The target is a bacterial DUF4332 domain-containing protein.

Target sequence: MTRLTEIEQIGSSYVDRLEDAGVETVEALLAACRTAAGRIELGRRTGISENLLLGWAQRAELETIDNLSEEFADLIEAAGVGGLQQLAEFDEAELLELLERSNERSQIVIELPDPYQVSDWISQAKSLPRLIEY

Starting binder sequence: SEEEEEEEEAEEEFNWIRSLMTAVLQGKRKLSVKTIFKFQEKAEKRAREMRESGELEGMSDSEADEKVKKAFEEILEEVEKEEEEEQ

This is the structural model for those sequences.
Amino acid sequence: MTRLTEIEQIGSSYVDRLEDAGVETVEALLAACRTAAGRIELGRRTGISENLLLGWAQRAELETIDNLSEEFADLIEAAGVGGLQQLAEFDEAELLELLERSNERSQIVIELPDPYQVSDWISQAKSLPRLIEY
Amino acid sequence: SEEEEEEEEAEEEFNWIRSLMTAVLQGKRKLSVKTIFKFQEKAEKRAREMRESGELEGMSDSEADEKVKKAFEEILEEVEKEEEEEQ
């Protein structure tokens, strides 16, 4: 069981609202947000945007990738890549270019990932189980 | 403090706007890097304009979410069309 605070993007007021709705762990968040209908219902109960809920679930799904640091996960998210489904559709060169240009804008990391790291993340995204239905 | 609350609210809004851009991009396949960045630039500008114009005032969070996301969807369509015409 992983606490919600492991997802840094979730502010403390949102954590409180999620906990009041019975969502106290990352696993519970993923379960509740798996389907569009689930995201709609949780949004109704908590007052939280469905798109924010989706984004947090996508971040949790992304973090199932082995050897993906928090900094690089932040960079991928900032580049507009949400979750494993979208990540899996890039090839190595495309993703590396996107991350490089995103980092020029955001300066999230000091050193870009090397091509082998990027290729590995894409390979994992293609094989890992999908936790989110769109 | 009031200042800390204002900074947290601003950060939450930034994250909300980013979540909308990502959600719109999630619905598309094989977008070029150029298209993604052009979309993000225009979407961020549009969101700022909507805030400054007062277009979102008086709306519930759900209403604002829907309105801004729809605006972003329209922007992505425009950017994709422009990219096709340049090809």

Every structure and binding outcome described here is a computational prediction, not a measurement.

With D65->G, the binder is predicted to hold the target far less firmly than does the template (the best design so far, here the starting one). Binder D65, in helix 3, hydrogen-bonds to target S49 and N51, whereas the variant has no reliably modelled pose. Glycine removes the carboxylate and tends to destabilize helices, and either effect could be responsible.

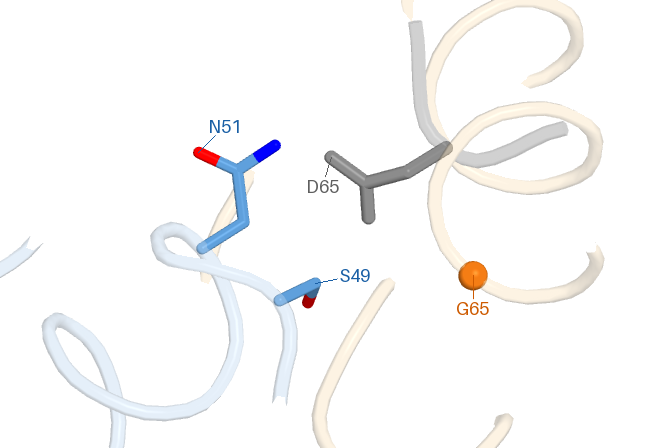
D65->G near target S49 and N51, with the old side chain in gray, the new one in orange and target residues in blue. Dashes in these pictures mark polar contacts in a single prediction; only those that persist from model to model count as bonds in the text.

If M21->S + T22->I + A23->T + R29->E is introduced, the target is expected to find the binder a far looser partner. In helix 1, I22 packs against target E77 and G80, but T23 keeps little of the alanine's contact with target N51, and position 21 has no steady contact either way. In the following loop, E29 forfeits the arginine's salt bridge to target E89, plausibly through charge repulsion. The individual contributions cannot be separated.

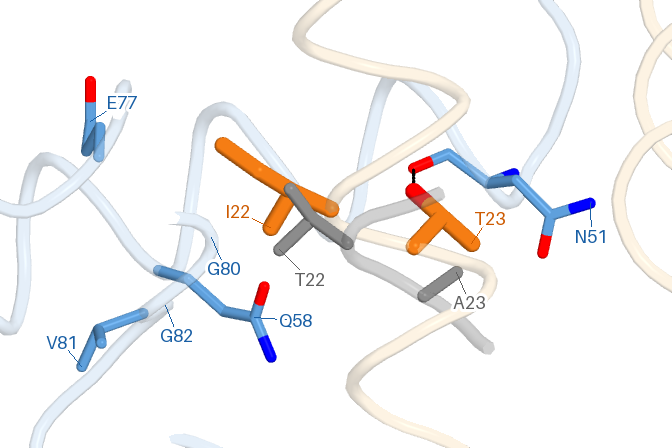
T22->I and A23->T near target N51, E77 and G80.

With E12->S + S19->G + Q26->L, predicted binding weakens sharply. In the template, these helix 1 residues engage the target at S13 and Y14 (binder E12), L52 (binder S19), and Q58 and Y134 (binder Q26). No dependable pose emerges for the variant, perhaps because so much of the helix face changes at once.

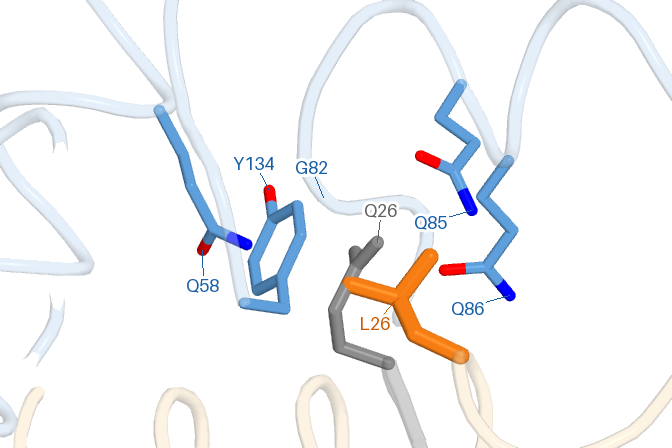
Q26->L near target Q58 and Y134.

Of the template and the R29->F variant, the better predicted binder is the template. The loop arginine packs against target E89 and pairs with its charge, while phenylalanine only grazes target Q85. Losing the salt bridge probably contributes, although the hydrogen bonds to target S13 and Q58 also disappear.

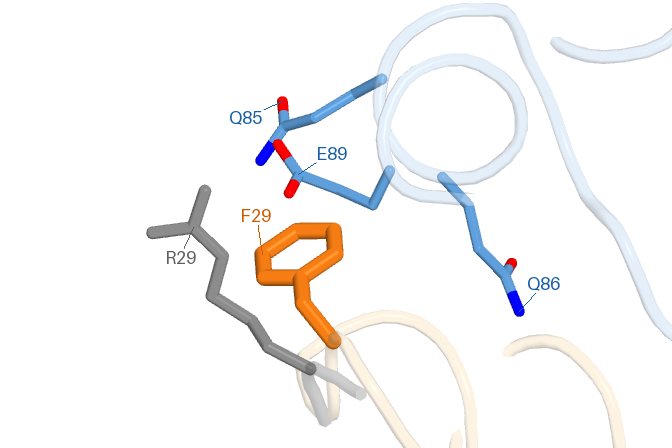
R29->F near target Q85 and E89.

With N15->M, the modelled binder holds the target about as firmly as before. The helix 1 asparagine brushes target Q9 and L52, and the longer methionine settles against Q9. This extra packing brings no evident benefit, and the template is retained.

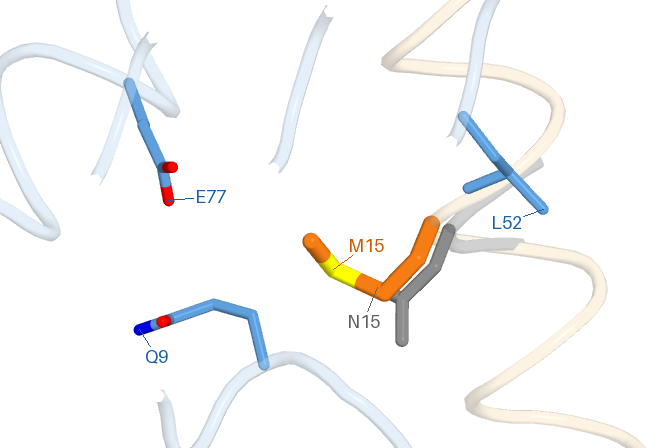
N15->M near target Q9 and L52.

If Q40->V is engineered into helix 2, the target is predicted to find the binder an essentially unchanged partner. Both side chains lie only lightly against target A78, A79 and G80. Elsewhere, binder T22 replaces Q26 in hydrogen-bonding to target Q58, and the salt bridge to target E89 is lost. The mutation is not adopted at this step.

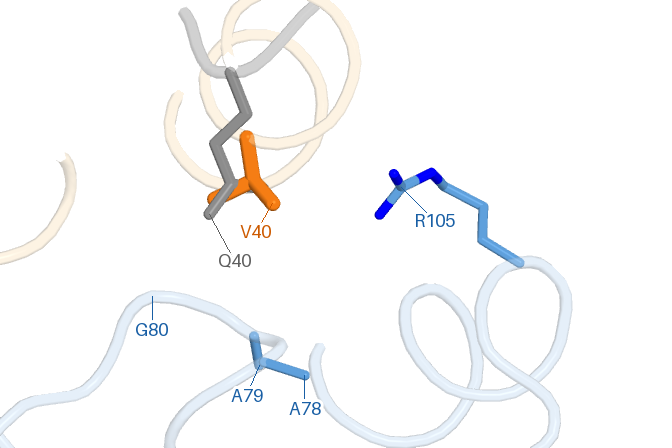
Q40->V near target A78, A79 and G80.

With L20->N + T22->I + K34->D + F37->V, predicted binding improves, and the variant becomes the template. In helix 1, N20 preserves the leucine's packing on target N51 and adds a hydrogen bond, as suits two amides. I22 packs against target G80 and G82, which the threonine scarcely reached; glycines leave room for a nonpolar side chain to approach the backbone. In helix 2, D34 forms a salt bridge with target R101 despite lying near the like-charged target E97. The smaller V37 keeps contact with R101 but gives up target L98 and S102. The gain belongs to the set as a whole.

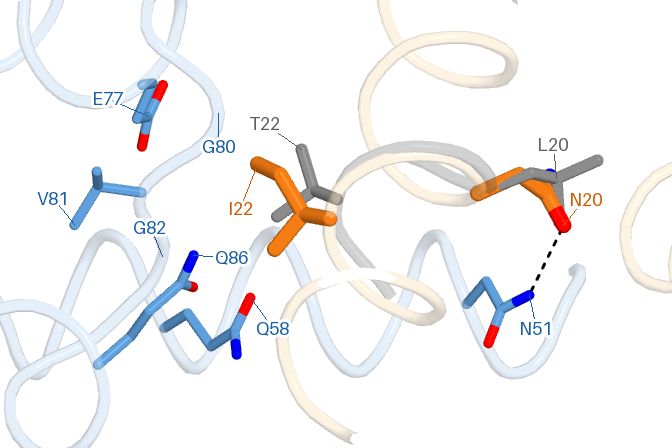
T22->I and L20->N near target N51, G80 and G82.

Of the template and the S19->A + I22->M + E41->S variant, neither is clearly the better predicted binder, so the template stays. Binder A19 packs on target N51 and L52 as serine does, suggesting that the hydroxyl is dispensable. M22 retains target G80 but not G82, and S41, in helix 2, loses the glutamate's contact with target R105.

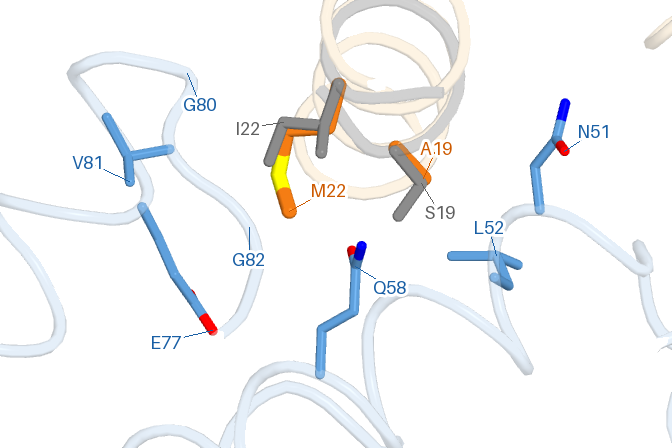
I22->M and S19->A near target N51, L52, G80 and G82.

With E8->K, the binder is expected to hold the target about as firmly, and the template is kept. Early in helix 1, E8 hydrogen-bonds to the side chain and backbone of target S12, which lysine merely skims. These peripheral bonds appear to contribute little.

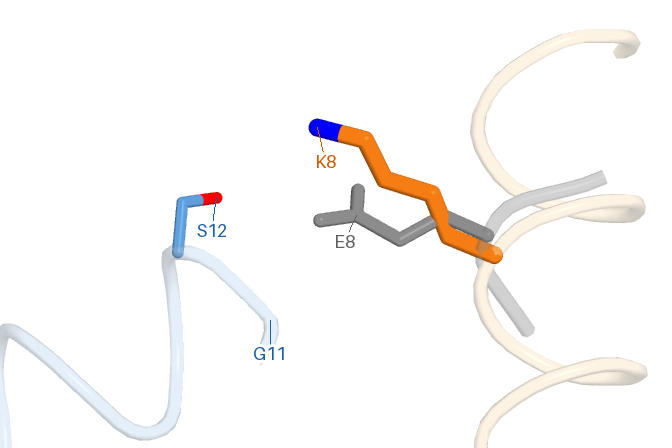
E8->K near target G11 and S12.

If Q40->V is engineered into the current template, the target is predicted to find the binder a tighter partner, and the mutation is carried forward. Valine gives up the glutamine's hydrogen bond to the backbone of target A78 and sits loosely by target A78 to G80 and R105. Binder I22 meanwhile gains contact with target V81. A compact side chain may let this region seat more closely, but the earlier neutral result suggests that the benefit depends on the surrounding sequence.

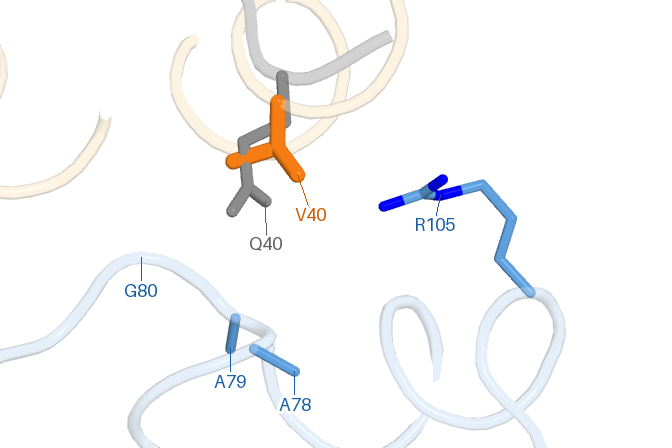
Q40->V near target A78, A79, G80 and R105.

With I22->T + D34->K + V37->F + L56->F, computed binding weakens. Three of these mutations restore starting residues. Binder T22 hydrogen-bonds to target Q58 but no longer packs on target E77 or V81, K34 loses the salt bridge to target R101, and F37 regains target S102. Loop position 56 has no steady contact in either form. The result is consistent with I22 and D34 being useful, without isolating either.

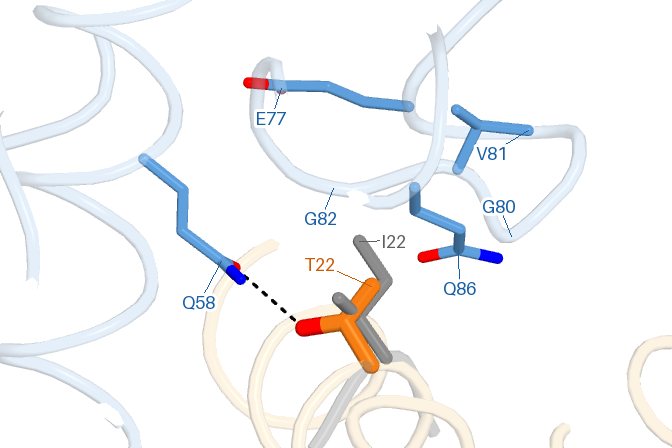
I22->T near target Q58, E77 and V81.

Between the current template and its N15->M variant, the prediction favors neither, and asparagine stays. Methionine trades a hydrogen bond to the backbone of target Q9 for wider packing on target Q9, L52, G55 and W56, while binder N20 and I22 each lose some packing. Again, a larger footprint here brings no clear advantage.

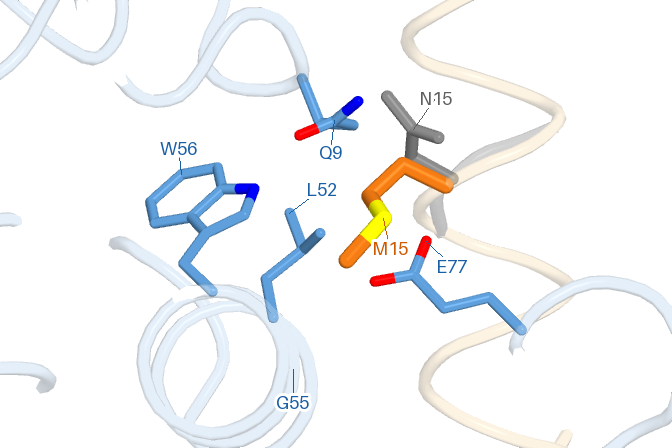
N15->M near target Q9, L52, G55 and W56.

With K69->Q, the binder is predicted to hold the target more firmly, making this variant the template. In helix 3, the lysine no longer has a steady contact, and glutamine only just reaches target N51. Nearby, binder D61 gains packing on target I48, and binder D65 shifts its packing from target S49 to N51. The benefit may therefore be indirect, arising from how the helix sits.

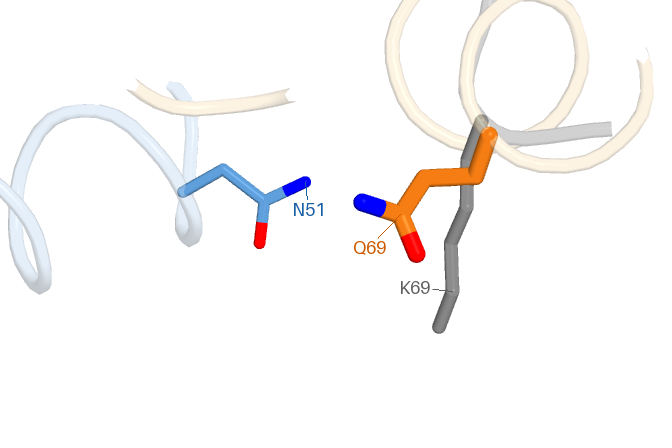
K69->Q near target N51.

If N15->T + I22->E + L25->M + V40->L is introduced, the target is expected to find the binder a much looser partner. Binder T15 and M25 preserve contact with target Q9 and G80, respectively, and L40 packs on target A79. E22, however, abandons the isoleucine's packing on target E77 and G80 to G82 and brings a negative charge close to E77. That repulsion is a plausible cause, though it is not tested alone.

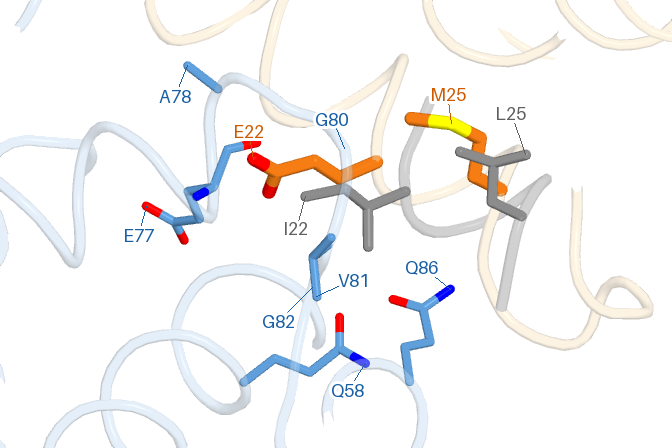
I22->E and L25->M near target E77, G80, V81 and G82.

With R46->K, predicted binding holds steady, and the template is unchanged. Neither side chain at this helix 2 position makes a lasting contact with the target, and the positive charge is conserved.

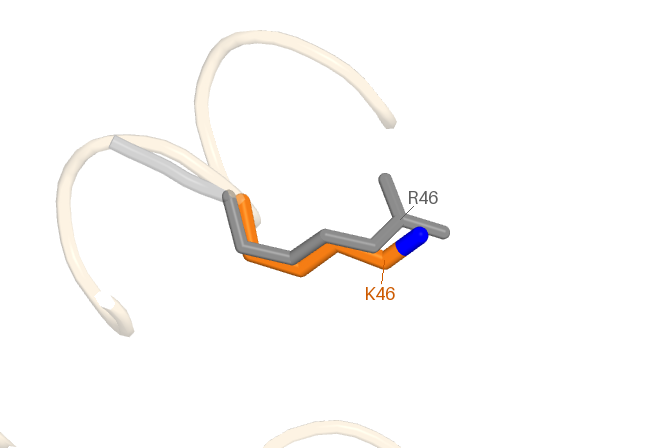
R46->K, with no target residue close enough to be drawn.

Of the template and the E12->L + S19->G + I22->H + L25->A variant, the template is by far the better predicted binder. In helix 1, L12 still packs on target Y14, and H22 covers target G80 to G82 while exchanging target E77 for Q58. G19 loses the serine's packing on target N51 and L52, and A25 falls short of target G80. Both variants carrying G19 fare badly, possibly because glycine loosens the helix, but both contain other mutations.

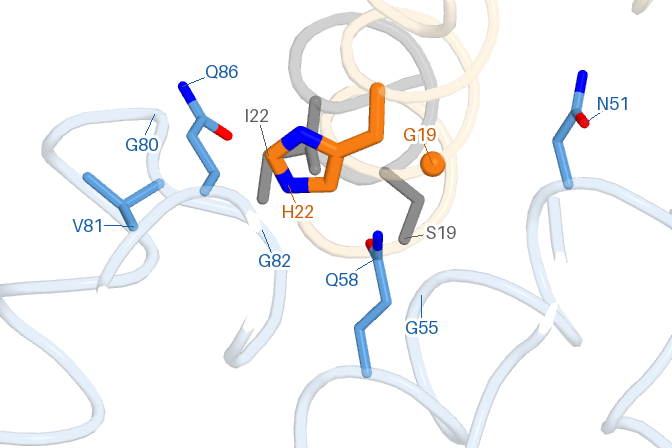
I22->H and S19->G near target N51, Q58, G80 and G82.

With R18->K + D61->E + A64->K, the modelled binder holds the target more firmly, and all three mutations enter the template. In helix 1, K18 preserves the salt bridge to target E77 while losing contact with target A78. In helix 3, E61 keeps the packing on target I48 and S49 and the hydrogen bond to the S49 backbone, and adds packing on target G47 and a salt bridge to target R17. Binder K64 makes no steady contact. Glutamate's longer reach is an attractive explanation, although no variant isolates it.

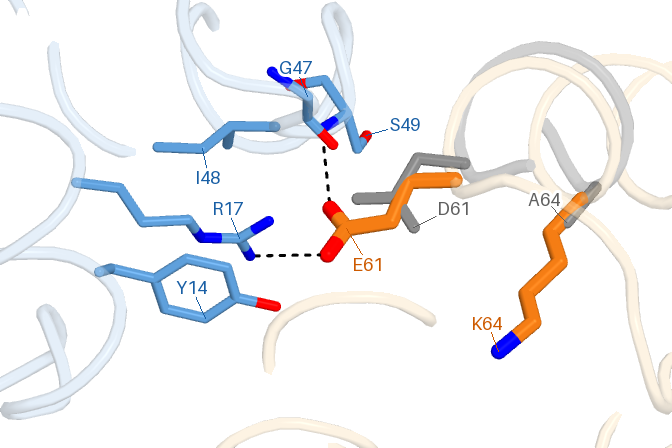
D61->E and A64->K near target R17, G47, I48 and S49.

If W16->I is engineered into helix 1, the target is predicted to find the binder a looser partner. Isoleucine packs on target S49 and L52, which tryptophan only brushes, so the local contacts do not explain the decline. Binder K18 and I22 lose packing on target E77 and V81, respectively, hinting that the large ring helps position the helix.

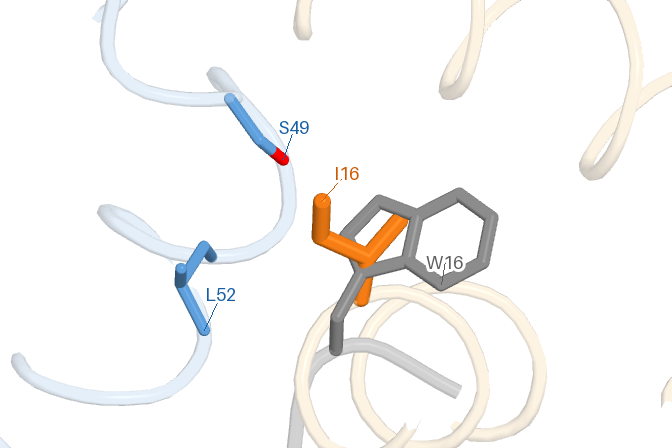
W16->I near target S49 and L52.

With N15->D + Q26->L + I36->A + E44->R, predicted binding weakens. In helix 1, D15 packs on target L52, and L26 keeps the contact with target Y134. In helix 2, A36 loses most of the isoleucine's hydrophobic packing on target F90 and L98. Binder R44 replaces the salt bridge to target R105 with a hydrogen bond to the backbone of target A78. Either helix 2 loss could underlie the result.

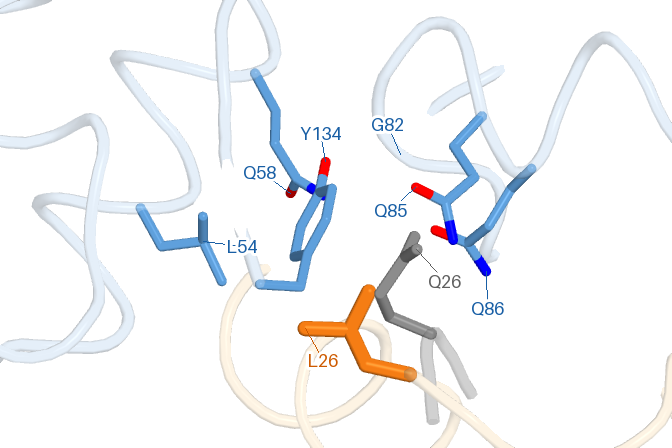
Q26->L near target Q58, Q86 and Y134.

The best design overall carries R18->K + L20->N + T22->I + K34->D + F37->V + Q40->V + D61->E + A64->K + K69->Q. It is predicted to bind far better than the starting design, with a confidently modelled interface.

Final binder sequence: SEEEEEEEEAEEEFNWIKSNMIAVLQGKRKLSVDTIVKFVEKAEKRAREMRESGELEGMSESEKDEKVQKAFEEILEEVEKEEEEEQ

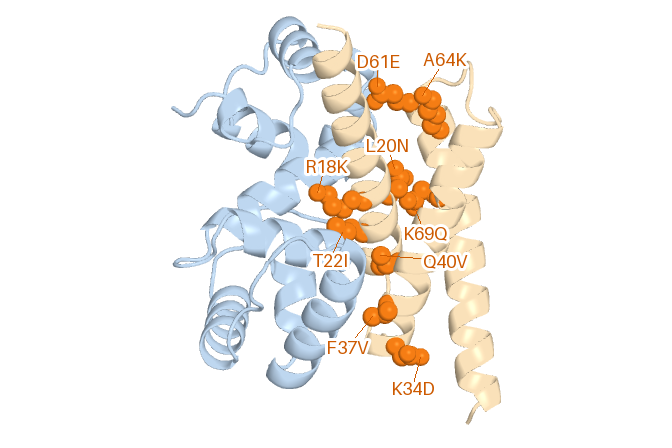
The final complex, with the target in pale blue, the binder in pale orange and side chains that differ from the start as orange spheres.

The predictions favor a binder that engages this target with all three helices, although many preferences are inferred from grouped mutations. On helix 1, they favor nonpolar side chains at 22 and 25 over target G80 and its neighbors, an amide at 20 for target N51, small residues at 19 and 23, a positive charge at 18 for target E77, and tryptophan over isoleucine at 16. On helix 2, they favor aliphatic residues at 33 and 36 against target L98, valine at 37 and 40, and acidic residues at 34 and 44 for target R101 and R105. On helix 3, they favor glutamate at 61 for target R17, aspartate at 65 for target S49, and glutamine over lysine at 69. Binder positions 8, 15 and 46 tolerate the substitutions tested there alone. The predictions argue against glycine at 19 or 65, a negative charge at 22, trimming 25 or 36 to alanine, and reversing the charges that pair with the target.